# Side-chain changes in a minibinder against a phage head-tail connector protein

The target is a phage head-tail connector protein from Bacillales.

Target sequence: MISNEILEDFKRRLRITHSSENEMITSLLEQSYADIQYKCGHFNLDENIRGKELVLERTRYLYHDAIEYFEERFVNQIHSLGIELSVNGSDDNDTSQLQT

Starting binder sequence: SLSRERRNRFAKLIAEVFAIFSKRLPTKEEVYAQLYEKVKDGAGNFVKLLRFLKRKLFWSPHLQKVIDIMIEVAKQIEKEFQ

In silico complex, binder last:
């Protein structure tokens, strides 16, 4: 679920001052959040700065119709988050295999 | 078993190697130079972490190939350190 705080943060970064696209932008933010979590693992947007930045950046690329360039540009950040969440993540099931 | 602190150090090392070789595959010699001093006394556990991350990185064939090279080199280091 995308909070109004995240929506307004996105709009501030892009200097969007109107509300006519709020539903569309929220949908793009939701899509980005789902994709980053699919690739990297679950995280809370309010608690993970790196994850939040990736979601906002992915959404910016979506908003500008440039999504095909996002992964190449942010490949290192995506991989780093995925490793971080896999090692220190809230999903204990994923790390149980490392302990056997 | 891996301690949380060692896993974090290994994870950071893996991320550094990925950043260096994000666009091209390394040679074994390049990987050896990156890994030896940092993994030599825990190379078996490093291999286990690499295998775990390979499963998580199903969406990136390039990094899976980098991981395969890292596993091969880490196994070599494990033999040498004993």
């Amino acid at each position: 679920m995308i909070s109004n705080e995240i929506l307004e943060d996105f709009k501030r970064r892009l200097r969007i001052t109107h509300s006519s696209e709020n539903e569309m932008i929220t949908s793009l933010l939701e899509q980005s959040y789902a994709d980053i979590q699919y690739k990297c693992g679950h995280f809370n947007l309010d608690e993970n700065i790196r994850g939040k930045e990736l979601v906002l950046e992915r959404t910016r690329y979506l908003y500008h119709d440039a999504i095909e360039y996002f992964e190449e540009r942010f490949v290192n950040q995506i991989h780093s988050l995925g490793i971080e969440l896999s090692v220190n993540g809230s999903d204990d099931n994923d790390t149980s295999q490392l302990q056997t | 078993s891996l301690s949380r602190e060692r896993r974090n150090r290994f994870a950071k090392l893996i991320a550094e190697v990925f950043a260096i070789f994000s666009k091209r595959l390394p040679t074994k010699e390049e990987v050896y130079a990156q890994l030896y001093e940092k993994v030599k006394d825990g190379a078996g556990n490093f291999v286990k972490l690499l295998r775990f991350l390979k499963r998580k990185l199903f969406w990136s064939p390039h990094l899976q190939k980098v991981i395969d090279i890292m596993i091969e080199v880490a196994k070599q280091i494990e033999k040498e350190f004993q």

All structures and binding changes described here are computational predictions, not experimental observations.

## Binder helices and their connecting loops

The first variant, F18L, replaces an aromatic ring in helix 1 of the binder with a smaller, branched side chain. The starting design, which serves as the baseline, cannot be placed reliably on the target, so its contacts are unknown. Predicted binding strength for F18L is lower than for the baseline. The variant has no reliable placement either, and no contact explains the loss.

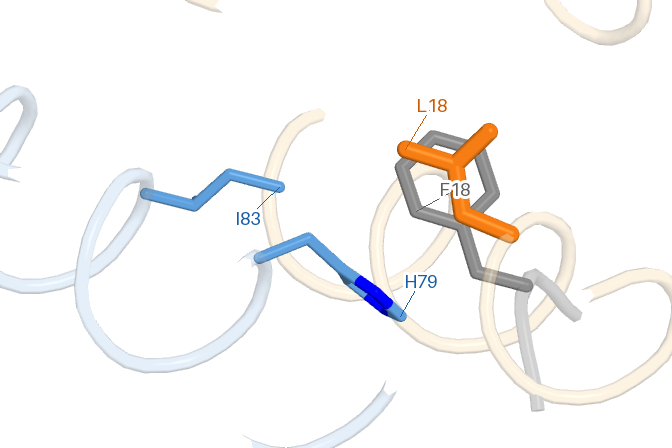
F18L is shown with the old side chain in gray, the new one in orange, and target residues H79 and I83 in blue. Each close-up shows one of several predicted models, with close polar atoms joined by dashes; the text follows the consensus of the predictions, so the two can differ.

F52D exchanges a phenylalanine in helix 3, its partners likewise unknown, for a short, negatively charged aspartate. There is reason to expect that this makes binding weaker. The binding mode remains unresolved, but the result would fit a position that needs a large nonpolar surface, since burying a carboxylate is costly.

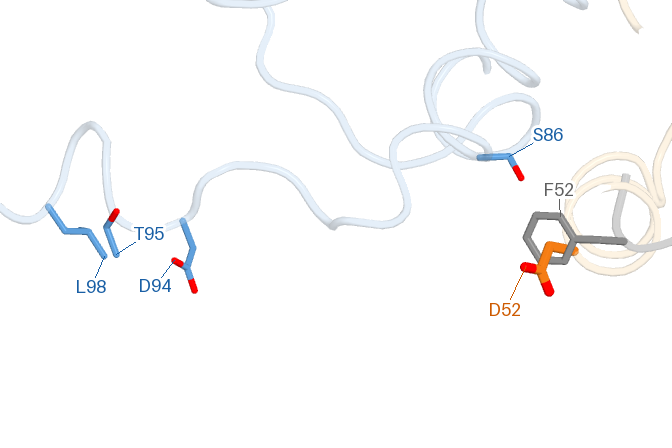
F52D is shown with target residues S86, D94, T95 and L98.

S60R puts a long, positively charged arginine in place of a small loop serine. The change leaves the design a weaker binder in the prediction. No contacts can be assigned to either residue, so a shortage of room for arginine is only a possibility.

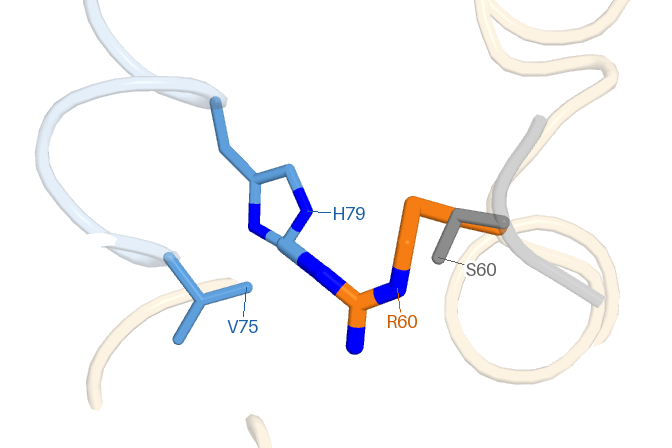
S60R is shown with target residues V75 and H79.

K23Y replaces a flexible lysine in the loop after helix 1 with an aromatic tyrosine. Computed binding strength falls below that of the baseline. Losing a positive charge could matter against this acidic target, although there is no dependable model of the complex to support the idea.

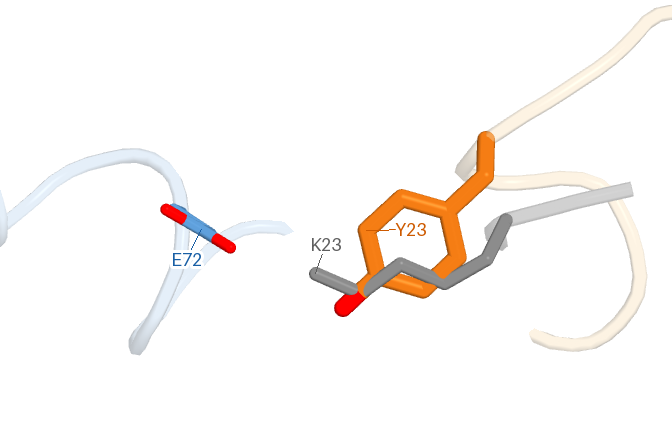
K23Y is shown with target residue E72.

A15L enlarges an alanine in helix 1 while keeping it nonpolar. The change is expected to weaken binding. Both residues suit a helix, which makes added bulk a likelier cause than backbone preference, but the contacts remain undefined.

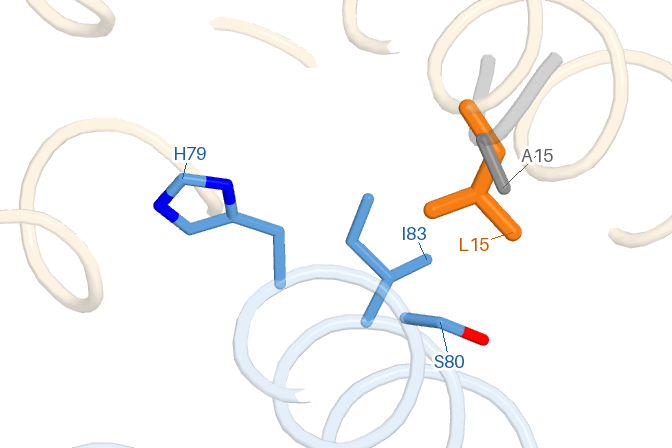
A15L is shown with target residues H79, S80 and I83.

R4N/A11M alters helix 1 twice, trading an arginine for a shorter, neutral amide and an alanine for a long methionine. The pair yields a weaker predicted binder. Without a settled binding mode or a test of each change alone, the lost charge and the added bulk cannot be told apart.

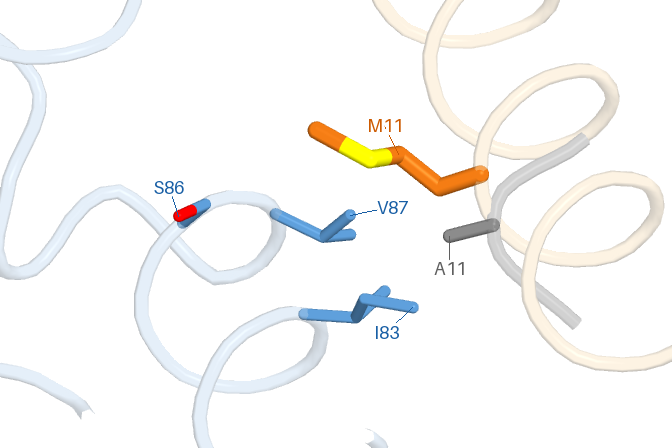
A11M is shown with target residues I83, S86 and V87.

K56T replaces a lysine in helix 3 with a short, uncharged threonine. Modelled binding strength is lower than for the baseline. The complex is again uncertain. On chemical grounds, threonine cannot form a salt bridge and its β-branch is less comfortable in a helix, and either could contribute.

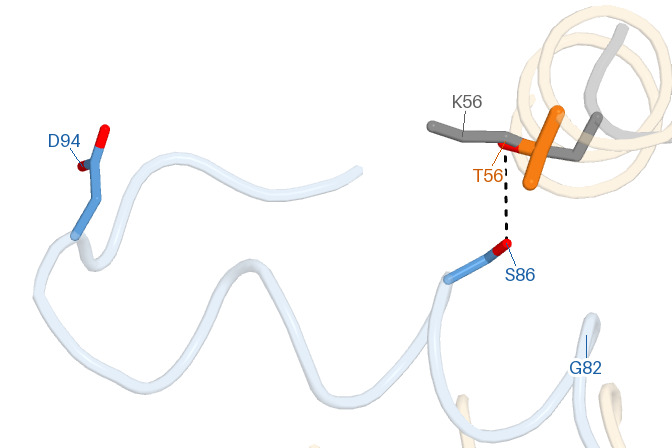
K56T is shown with target residues G82, S86 and D94.

A15S/L63R adds a hydroxyl in helix 1 and swaps a leucine in helix 4 for arginine. There is reason to expect weaker binding from this combination. Both changes make nonpolar positions more polar, but no reliable contacts indicate which one matters. The starting design remains the baseline.

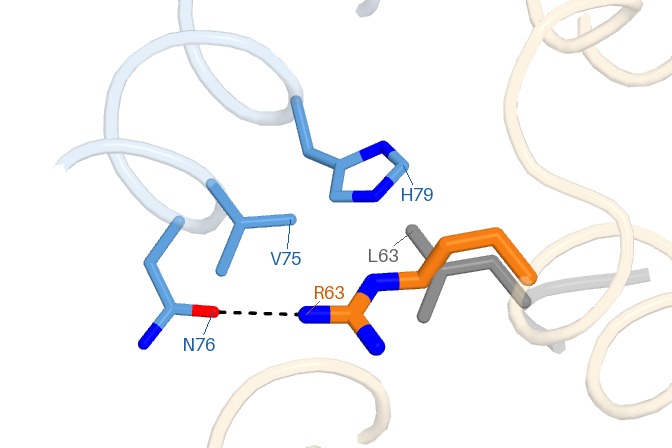
L63R is shown with target residues V75, N76 and H79.

## The binder's N-terminus

L2M replaces a leucine in the N-terminal loop, which has no assignable contacts, with an unbranched methionine. The change leaves the design a stronger predicted binder. The complex can now be modelled with confidence, and binder M2 lightly contacts target L98. A more flexible side chain may settle more easily beside the target's C-terminal end, although so small a contact hardly explains the gain. L2M is carried forward into the baseline.

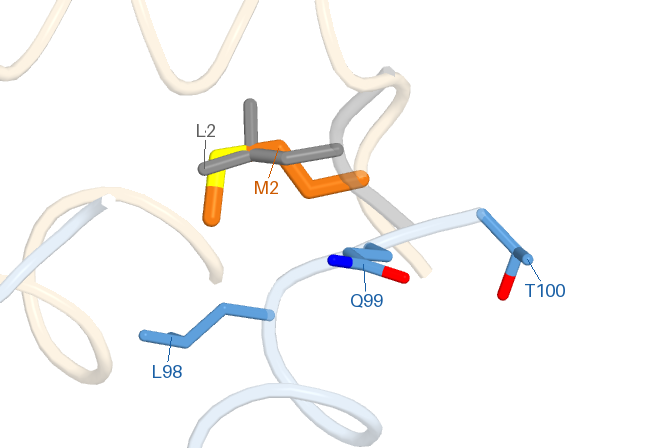
L2M is shown with target residues L98, Q99 and T100.

## The target surface from V75 to V87

R7Y/A11V changes two residues a turn apart in helix 1. In the baseline, binder R7 rests against target V87, while binder A11 just reaches target I83 and V87. Predicted binding strength for the variant is far lower than for the baseline, and the binder loses its defined position on the target. A rigid ring and a β-branched side chain may crowd this close approach between helices, but neither change is tested alone.

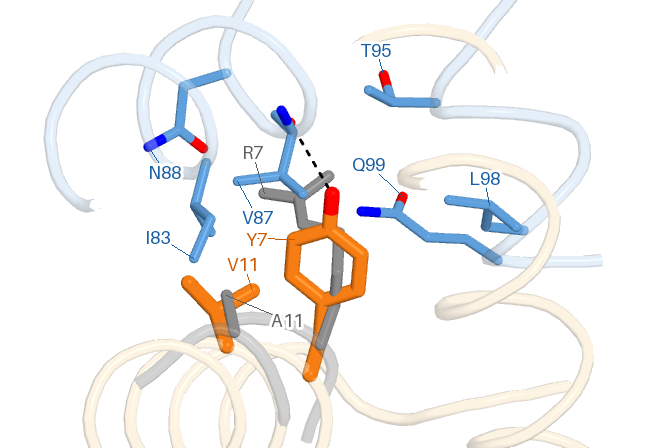
R7Y/A11V is shown with target residues I83, V87, N88, T95, L98 and Q99.

A19R/R55S adds an arginine to helix 1 and removes one from helix 3. Binder A19 grazes target N76, and binder R55 forms a salt bridge with target D94. The combination is expected to make binding weaker. The new contacts cannot be established. Loss of the salt bridge and crowding near N76 are both plausible causes, and keeping the same net charge does not appear to be enough.

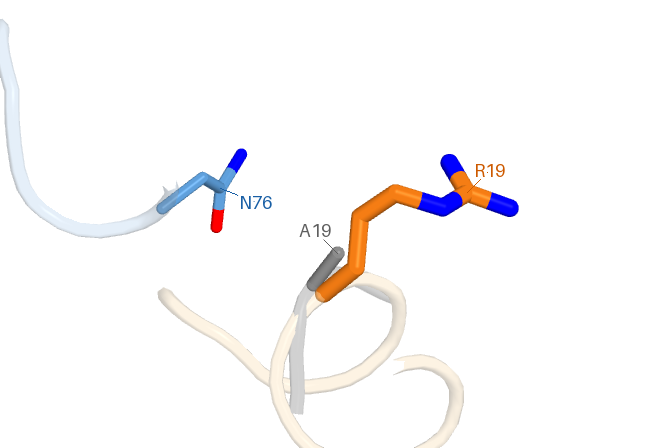
A19R is shown with target residue N76.

A11G/L53H removes the helix 1 methyl group that brushes target I83 and V87, and puts histidine in place of a helix 3 leucine that lies against I83. This leaves a far weaker binder in the prediction, with no trustworthy placement on the target. Both changes take nonpolar surface away from I83, and glycine also tends to loosen a helix, so either or both could be responsible.

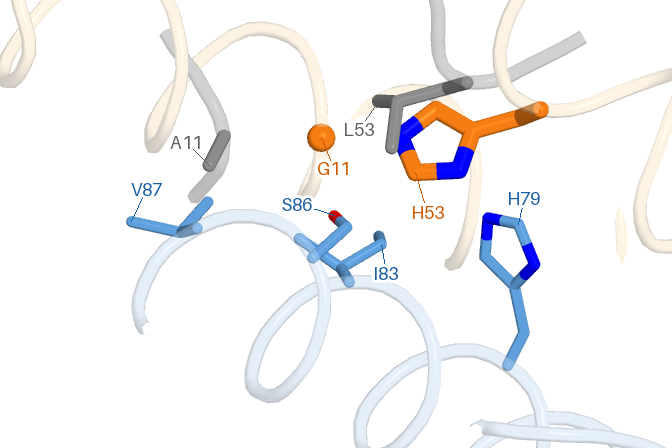
A11G/L53H is shown with target residues H79, I83, S86 and V87.

M2Y/S22I enlarges two loop residues of the binder. M2 has marginal contact with target L98, as S22 does with target V75 and N76. Computed binding strength is far below that of the baseline, and the binding mode becomes uncertain. The cause cannot be assigned to either change, but the result suggests that a light contact need not mean there is space to fill.

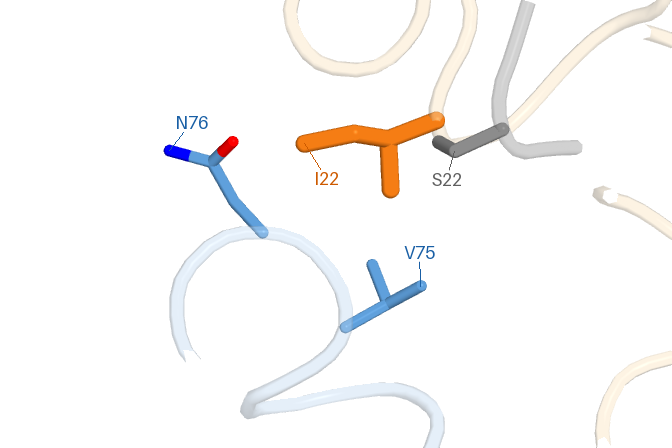
S22I is shown with target residues V75 and N76.

L63A, made on the baseline that still carries only L2M, trims a helix 4 leucine that sits against target H79. There is reason to expect that it makes binding far stronger. The alanine keeps the contact with H79, and new packing appears elsewhere: binder F18 meets target H79, binder K48 meets target T100, and binder W59 meets target E71. The smaller side chain probably lets the binder seat more fully around the histidine. That reading also fits the predicted loss with A15S/L63R, although that variant does not isolate the arginine. L63A joins L2M in the baseline.

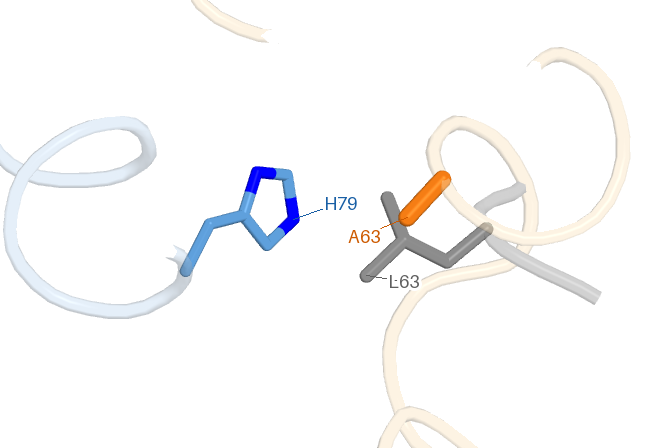
L63A is shown with target residue H79.

## The target's C-terminal segment and the neighboring nonpolar patch

R7L/F18L places two leucines in helix 1. In the baseline, binder R7 lies against target V87 and L98, and binder F18 against target H79 and I83. The pair produces a stronger predicted binder. L7 keeps the arginine's partners and adds target Q99, while L18 retains only H79. Elsewhere, binder R4 gains a hydrogen bond to the backbone of target V87, and binder A19 and L57 settle against target N76 and H79, respectively. Helix 3 gives up the contacts of K48 with target T100 and L49 with target L98, along with a hydrogen bond from R55 to target Q97.

Leucine plausibly suits the nonpolar V87 and L98 better than a charged arginine does. However, F18L alone is unfavorable in the starting design, so R7L may be outweighing a cost, or the effect of F18L may depend on the surrounding sequence. Neither change can take sole credit, and both are carried forward.

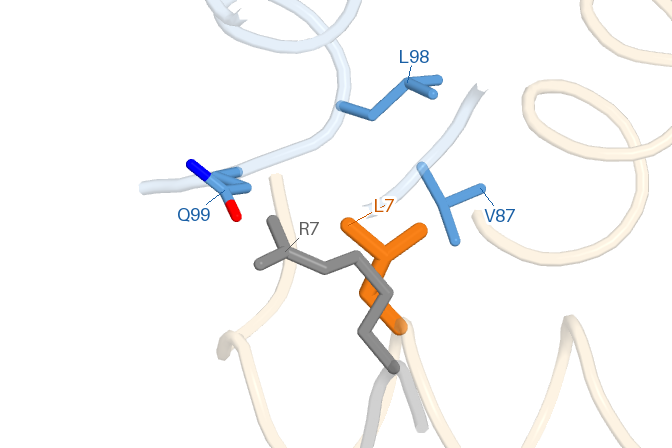
R7L is shown with target residues V87, L98 and Q99.

K48F substitutes phenylalanine for a helix 3 lysine that only skims target L98. Predicted binding strength is about level with the baseline. The ring lies against target Q97 and L98, and binder L49 regains its contact with L98. The added packing brings no clear benefit, perhaps because it is offset by the loss of the lysine's charge. The baseline keeps K48.

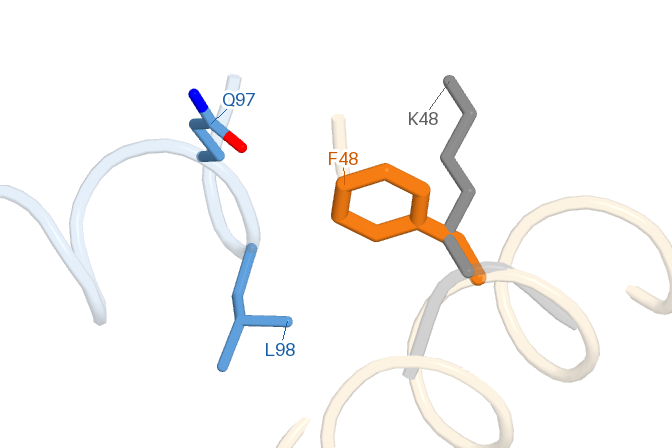
K48F is shown with target residues Q97 and L98.

L53F enlarges the helix 3 leucine that rests against target I83. The change is expected to weaken binding. The phenylalanine contacts both I83 and target S86, and binder K56 gains packing against target D94. In helix 1, however, R4 loses its hydrogen bond to target N88 and A11 no longer sits against target V87. The larger ring may act as a wedge, gaining local contact while easing helix 1 away from the target. The baseline keeps L53.

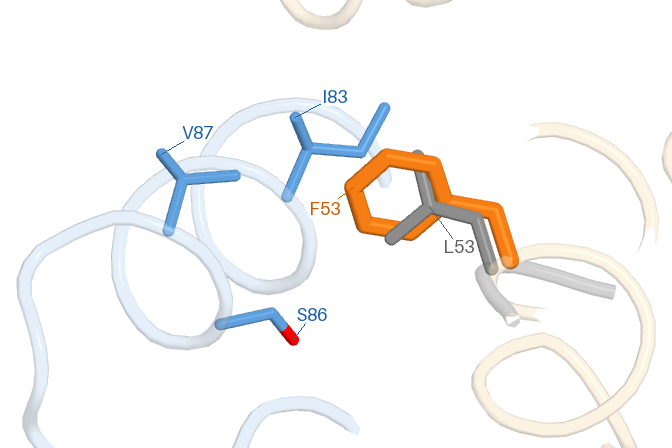
L53F is shown with target residues I83, S86 and V87.

## The interface as a whole

The best design of the series is L2M/R7L/F18L/L63A. It is predicted to bind far more strongly than the starting design, and its interface is modelled with confidence.

Final binder sequence: SMSRERLNRFAKLIAEVLAIFSKRLPTKEEVYAQLYEKVKDGAGNFVKLLRFLKRKLFWSPHAQKVIDIMIEVAKQIEKEFQ

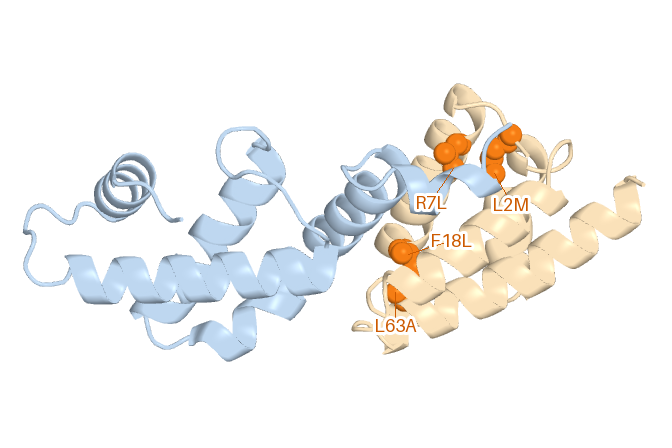
The final complex is shown with the target in pale blue, the binder in pale orange, and the side chains that differ from the start as orange spheres.

The predictions favor a binder that closely surrounds target H79. Binder L18, L57, W59, S60 and A63 all contact this histidine, and S60 also forms a hydrogen bond to it. Small side chains are preferred at positions 60 and 63, with alanine at 63 giving the largest predicted gain of any single change. The aromatic residues of this loop, which are not varied, extend the interface: F58 meets target Y38, while W59 contacts target K39, E71 and I78 and hydrogen-bonds to the K39 backbone.

Against target I83, V87 and L98, the models favor nonpolar side chains of matched size: leucine at binder positions 7 and 53, alanine at 11 and phenylalanine at 52. F52 spans target S86, D94, T95 and L98, which may explain why aspartate fares poorly there. The evidence for positions 7 and 11 comes only from paired changes. Methionine is favored over leucine at position 2, whose backbone hydrogen-bonds to that of target L98.

Long, basic side chains supply polar links beside this patch. Binder R4 hydrogen-bonds to target N88, Q99 and the V87 backbone, and binder K56 forms a salt bridge with target D94. The predictions argue against shortening these two residues, placing a negative charge at 52, or adding bulk at 15, 53, 60 or 63. Extra contact, as phenylalanine provides at 48 or 53, does not by itself raise predicted affinity, and the favored side chains are those that let the rest of the binder stay seated on the target.